Side-chain swaps in a minibinder against an Asp23/Gls24 family protein

The target was an Asp23/Gls24 family envelope stress response protein from Actinomycetes.

Target sequence: MTGPLAPDTHAEDISERIVAAVLATPGVAAMHGGAFGEVATYLPGRRVTGVTVGPTSCAVHVAARYPANVVDTADRVRAAVEALVDVPVDVIIEDLLTETGQAQ

Starting binder: GKKIYRYIIIILERYFPKKLQKLSPEPVEIVIEEDYPVDGEIVNAFFRRVYKIIKNAKSRKEALRKIRKEQKKMEKELLKKYKEILKAAQ

A model of the two together, with the target as the first chain:
Amino acid sequence: MTGPLAPDTHAEDISERIVAAVLATPGVAAMHGGAFGEVATYLPGRRVTGVTVGPTSCAVHVAARYPANVVDTADRVRAAVEALVDVPVDVIIEDLLTETGQAQ
Amino acid sequence: GKKIYRYIIIILERYFPKKLQKLSPEPVEIVIEEDYPVDGEIVNAFFRRVYKIIKNAKSRKEALRKIRKEQKKMEKELLKKYKEILKAAQ
Repeated sequence: MTGPLAPDTHAEDISERIVAAVLATPGVAAMHGGAFGEVATYLPGRRVTGVTVGPTSCAVHVAARYPANVVDTADRVRAAVEALVDVPVDVIIEDLLTETGQAQ
Repeated sequence: GKKIYRYIIIILERYFPKKLQKLSPEPVEIVIEEDYPVDGEIVNAFFRRVYKIIKNAKSRKEALRKIRKEQKKMEKELLKKYKEILKAAQ
């Protein structure tokens, strides 16, 4: 890999579609890479934070906005990702974020 | 078959008072898993109580004990709400 940006034709572009769908979901603040940055899909020359797609399951890790209804947010994320994959989807809320850092 | 409603929420170490924070903490994981639809307002109210417990904590161990006690209460509230919905739906 010699350039700053190279074309990528790997099958893992489904993980990028998953991120786009998750980030478009109301109540999602961001993708989250886990407590130590360990959760990602690795592609040539890049990584997709917060997504793992396996043969029997798919996991997405997010920061959710609070006090929005976190159950509704998780359900909407699950539904959005289930439209893209044919395996069960786990949604992990790694963080609950408030606008000001205060209890609202 | 029954559908399983599963929610995994992490309480990050940064929410504890700084004097109680560990350098390499194990995450506090809240798992809610039921075979009936879960009421999100009850869950949000539970998290409001959790963050109040954390804000006022005098020790990490006591805060975790109180959080687990509140989780058991919240789970009973979820079941009670579901039973009321079933009864009303007849």

All structures and binding effects here were computed, not measured.

The first mutant changed binder tyrosine 7 to threonine and arginine 48 to methionine. Tyr7, on the first strand, lay against target Val71, Ala74 and Asp75 and hydrogen-bonded to Asp75, while the backbone of Arg48, in the first helix, bonded to target Tyr66. Predicted binding fell sharply. No reliable pose emerged, so the lost aromatic ring is only a suspect.

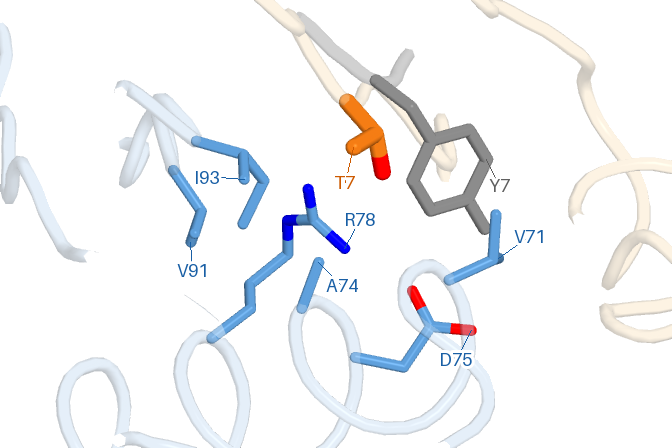
Tyrosine 7 to threonine, with the old side chain gray, the new one orange, and target residues including Val71, Ala74 and Asp75 blue. Throughout, dashed lines are the polar contacts of just the one model drawn; the text goes by what most predictions agree on, which may be fewer bonds.

Next came arginine 14 to lysine, asparagine 44 to tryptophan and tyrosine 51 to leucine. Loop residue Arg14 formed a salt bridge with target Asp95. From the helix, Tyr51 touched target Leu96, and Asn44 hydrogen-bonded to the target backbone at Pro67, Ala68 and Val70. This mutant was expected to bind far more weakly than the start. Lys14 kept the bridge and Leu51 left Leu96, while Trp44 covered the target loop without hydrogen bonds, plausibly the main cost.

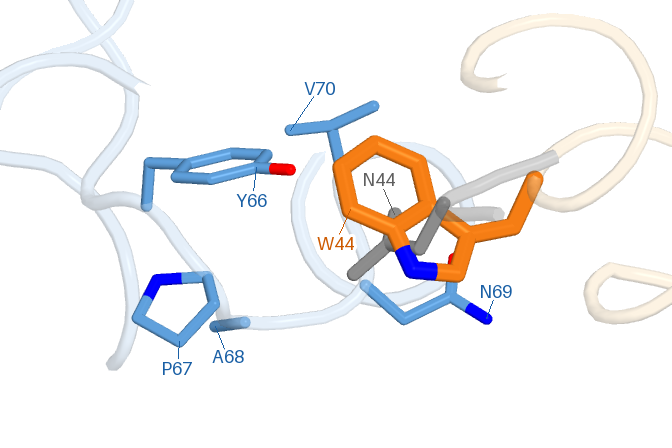
Asparagine 44 to tryptophan, beside target Tyr66 through Val70.

Valine 43 to methionine altered a helix residue resting on target Val71. The mutant was predicted to bind much less tightly than the start. It could not be placed with confidence, perhaps because a long side chain does not fit where the compact valine sat.

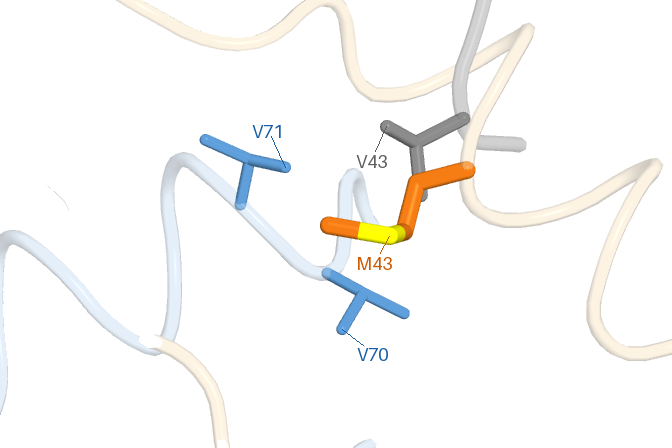
Valine 43 to methionine, with target Val70 and Val71.

Phenylalanine 47 to leucine and tyrosine 51 to leucine replaced helix aromatics that both touched target Leu96. The modeled complex suggested tighter binding, and this became the best design so far. Both leucines now lay against target Tyr66, whose ring may accommodate smaller aliphatic neighbors better. The swaps were carried forward together, with their shares of the gain unresolved.

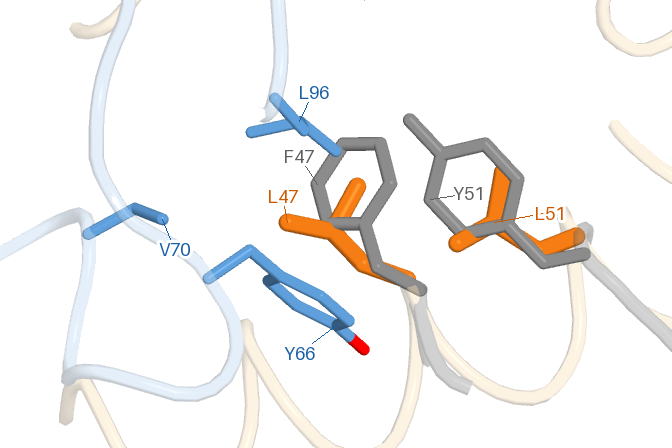
Phenylalanine 47 and tyrosine 51 to leucine, with target Tyr66, Val70 and Leu96.

Isoleucine 9 to lysine put a charge on a strand residue that contacted target Ile93. Its computed effect was to weaken binding. Lys9 met target Ile92 and made a backbone bond to Ile93, while binder Tyr7 lost target Asp75. The strand may have shifted to keep the charge away from a hydrophobic surface.

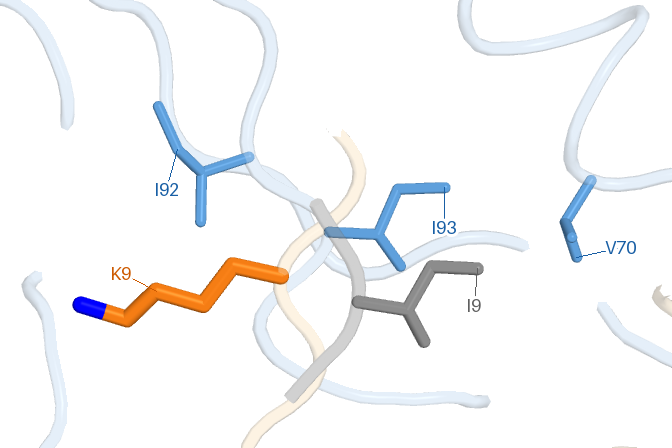
Isoleucine 9 to lysine, with target Val70, Ile92 and Ile93.

Isoleucine 8 to phenylalanine was then paired with isoleucine 9 to valine. Ile8 leaned on target Ile92 and shared a backbone hydrogen bond with Ile93, the residue that binder Ile9 touched. Predicted binding dropped steeply. Those contacts survived and Phe8 also reached target Asp90, so the contacts leave the loss unexplained.

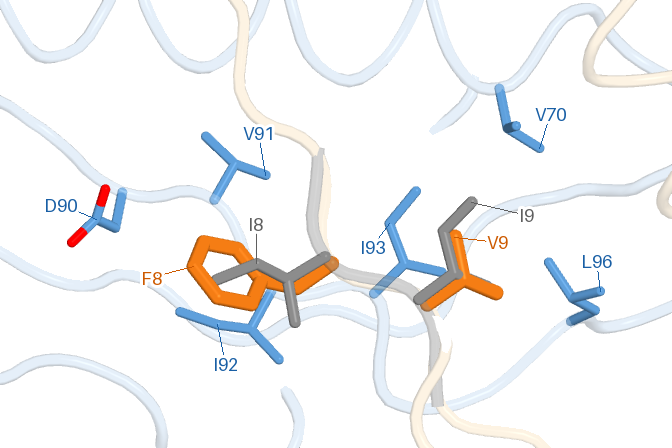
Isoleucine 8 to phenylalanine and isoleucine 9 to valine, with target Asp90, Ile92 and Ile93.

Isoleucine 10 to arginine changed a strand residue that lay across target Ile92 and Glu94 and paired with the Ile93 backbone. Binding was expected to increase over the best design so far, and the swap was kept. Arg10 preserved those contacts and added a salt bridge to Glu94, while binder Ile11 came onto target Leu96. Arginine's long stem can pack while its tip pairs with an acid, which may have helped in this background.

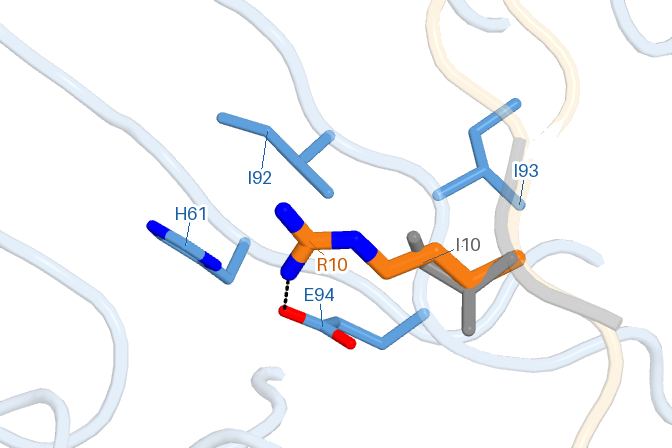
Isoleucine 10 to arginine, with target His61, Ile92, Ile93 and Glu94.

Isoleucine 8 to tryptophan and isoleucine 9 to glutamine changed the side chains on target Ile92 and Ile93. This mutant was predicted to bind far less tightly than the best design so far. It had no dependable pose; added bulk beside a newly polar position may have disturbed strand pairing.

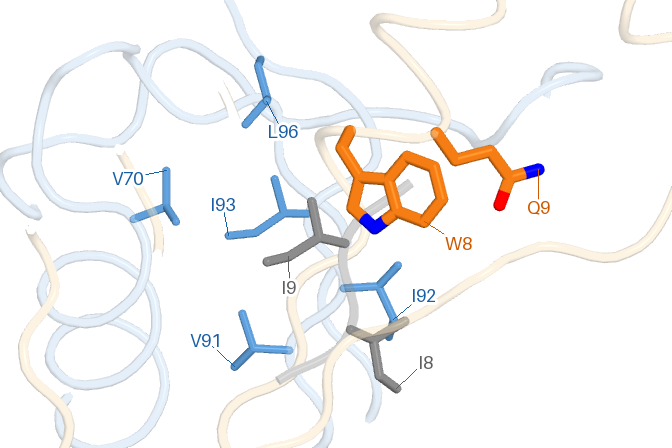
Isoleucine 8 to tryptophan and isoleucine 9 to glutamine, overlaid on the earlier pose near target Ile92 and Ile93.

In the helix, glycine 40 to asparagine came with glutamate 41 to tyrosine and arginine 48 to tryptophan. Gly40 grazed target Asn69 and Val71, Glu41 grazed Asn69, and the Arg48 backbone bonded to target Tyr66. The model indicated much looser binding. Asn40 packed more closely and bonded to target Asp72, and Trp48 kept the backbone bond, but binder Asn44 lost its bond to target Ala68. Crowding near that loop is a possible cause.

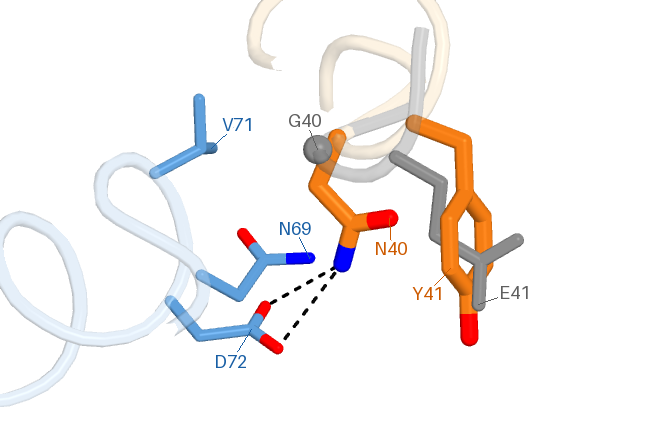
Glycine 40 to asparagine and glutamate 41 to tyrosine, with target Asn69, Val71 and Asp72.

Leucine 12 to phenylalanine and glutamate 41 to aspartate altered a loop residue on target Asp95 and a helix residue skimming target Asn69. Together they left predicted binding about as it was, and neither was kept. Both contacts persisted, and binder Arg14 gained a bond to the target Leu96 backbone without evident benefit.

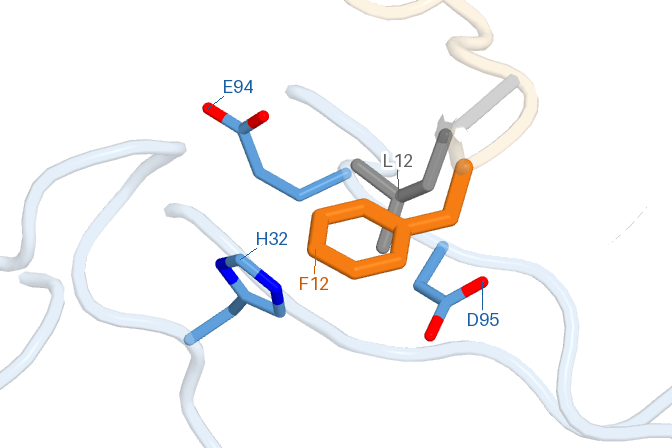
Leucine 12 to phenylalanine, with target His32, Glu94 and Asp95.

Isoleucine 9 to leucine moved just one branch of the side chain on target Ile93. Computed binding went down. Leu9 still touched Ile93, but binder Ile11 lost target Leu96 and the binder's Asn44 backbone lost its bond to target Tyr66. Shape, as well as hydrophobicity, seemed to matter here.

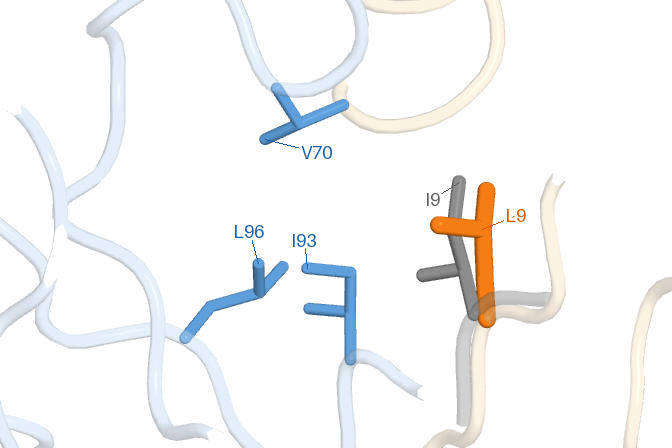
Isoleucine 9 to leucine, with target Val70, Ile93 and Leu96.

Isoleucine 8 to lysine came with valine 38 to aspartate. Ile8 sat on target Ile92, and Val38, in a loop, brushed target Val71. Binding was expected to fall far below the best design so far. Lys8 kept the strand contacts, but Asp38 found no stable partner, and binder Tyr7 and Ile11 lost packing. A carboxylate near hydrophobic Val71 may have been costly.

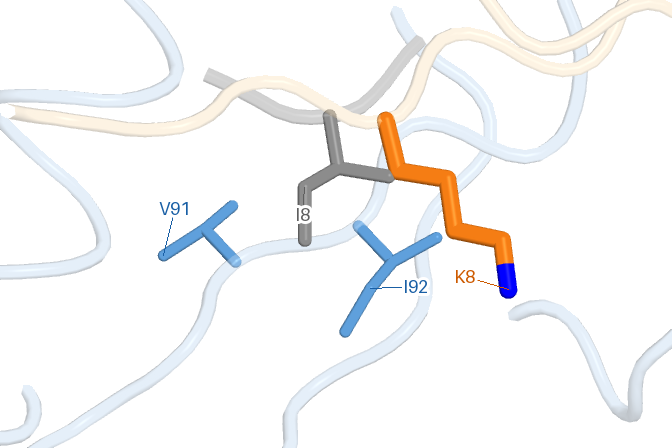
Isoleucine 8 to lysine, with target Val91 and Ile92.

Another mutant combined arginine 14 to leucine, proline 25 to valine and glycine 40 to tyrosine. Arg14 bridged to target Asp95, Pro25 lightly met target Phe36, and Gly40 skirted target Asn69 and Val71. It was predicted to bind much more weakly. With no trustworthy pose, the removed charge and the bulk at position 40 are only candidate explanations.

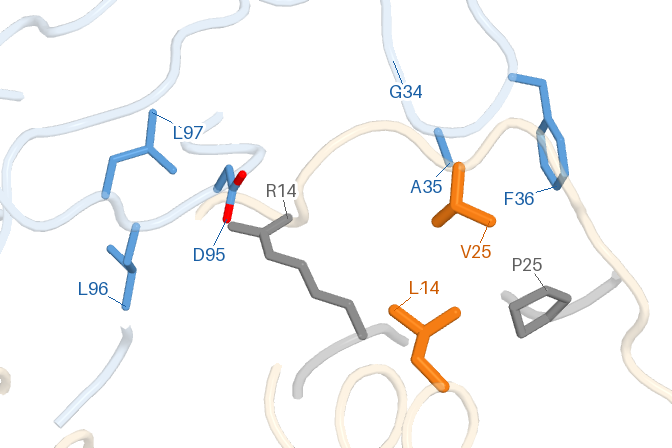
Arginine 14 to leucine and proline 25 to valine, overlaid on the earlier pose near target Phe36 and Asp95.

Isoleucine 9 to valine and glutamate 41 to aspartate shortened the side chains at target Ile93 and Asn69. The modeled complex pointed to looser binding, although both contacts remained. Asp41 had been tolerated alongside Phe12, so suspicion falls on valine filling its space less well.

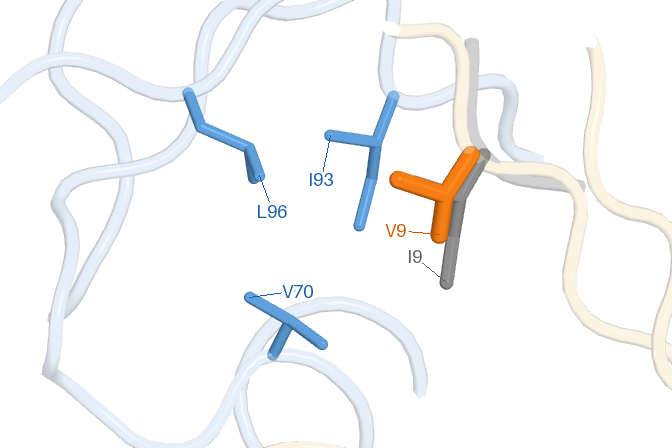
Isoleucine 9 to valine, with target Val70, Ile93 and Leu96.

Leucine 12 to proline, arginine 48 to aspartate and lysine 52 to glutamate came together. Leu12 touched target Asp95, the Arg48 backbone bonded to target Tyr66, and Lys52, further along the helix, had no lasting partner. The swaps strengthened predicted binding, and all were carried forward. Pro12 stayed on Asp95, Asp48 added a hydrogen bond to Tyr66, Glu52 stayed free, and binder Pro27 reached target Ala35. The added bond or a stiffer loop could have contributed, but no swap was tested alone.

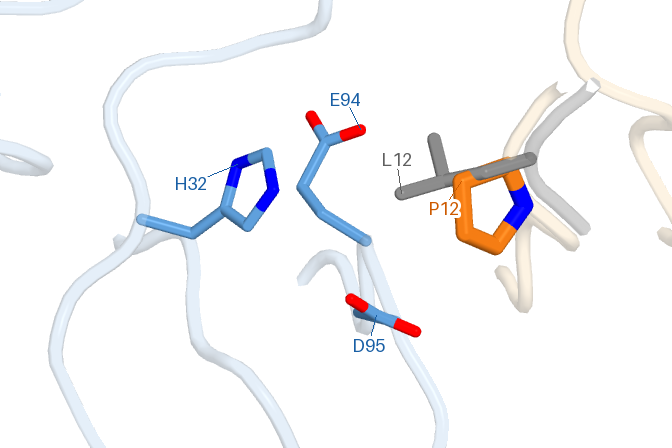
Leucine 12 to proline, with target His32, Glu94 and Asp95.

Next were isoleucine 8 to threonine, arginine 10 to isoleucine and glutamate 13 to asparagine. Ile8 touched target Ile92, Arg10 bridged to target Glu94, and loop residue Glu13 made no consistent contact. Predicted binding stayed roughly put, and the swaps were not kept. Strand pairing held, the bridge disappeared, and binder Tyr15 gained a bond to target Asp95. Either the bridge mattered little in this background or other changes compensated.

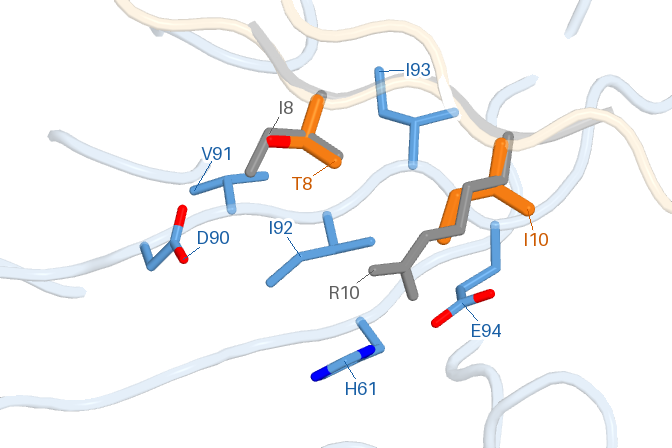
Arginine 10 to isoleucine and isoleucine 8 to threonine, with target Ile92, Ile93 and Glu94.

Isoleucine 8 to lysine, at the contact with target Ile92, was also tried alone. Binding was expected to stay about level with the best design so far, which was retained. Lys8 kept the packing and backbone bond and added a salt bridge to target Asp90. This tolerance suggests that Asp38 drove the earlier paired loss, although the backgrounds differed.

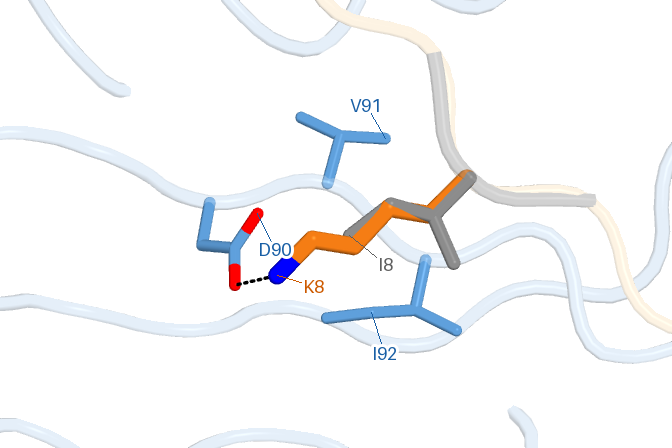
Isoleucine 8 to lysine, with target Asp90, Val91 and Ile92.

The best design overall carried Arg10, Pro12, Leu47, Asp48, Leu51 and Glu52. Its interface was modeled confidently, and it was predicted to bind far better than the start.

Final binder: GKKIYRYIIRIPERYFPKKLQKLSPEPVEIVIEEDYPVDGEIVNAFLDRVLEIIKNAKSRKEALRKIRKEQKKMEKELLKKYKEILKAAQ

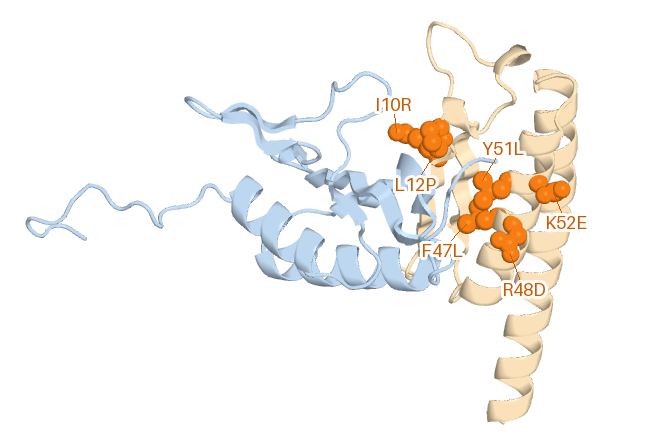
The final complex, with the target pale blue, the binder pale orange and side chains that differ from the start as orange spheres.

The predictions favor a binder strand paired with the target backbone at Ile93, carrying Tyr7 against the target helix and isoleucine at position 9, where even leucine fell short. Binder position 8 tolerated lysine or threonine, though both mutants with aromatics there fared badly. Arg10 and Arg14 complement target Glu94 and Asp95, although Arg10 was dispensable in one combination, and proline fits at position 12.

On the binder helix, the predictions favor compact Val43 against target Val71, Asn44 bonding to the target loop backbone, and Leu47, Asp48 and Leu51 around target Tyr66. They argue against methionine at binder position 43 and, less certainly because the swaps came in groups, against enlarging Gly40 or Asn44 or putting an acid at position 38.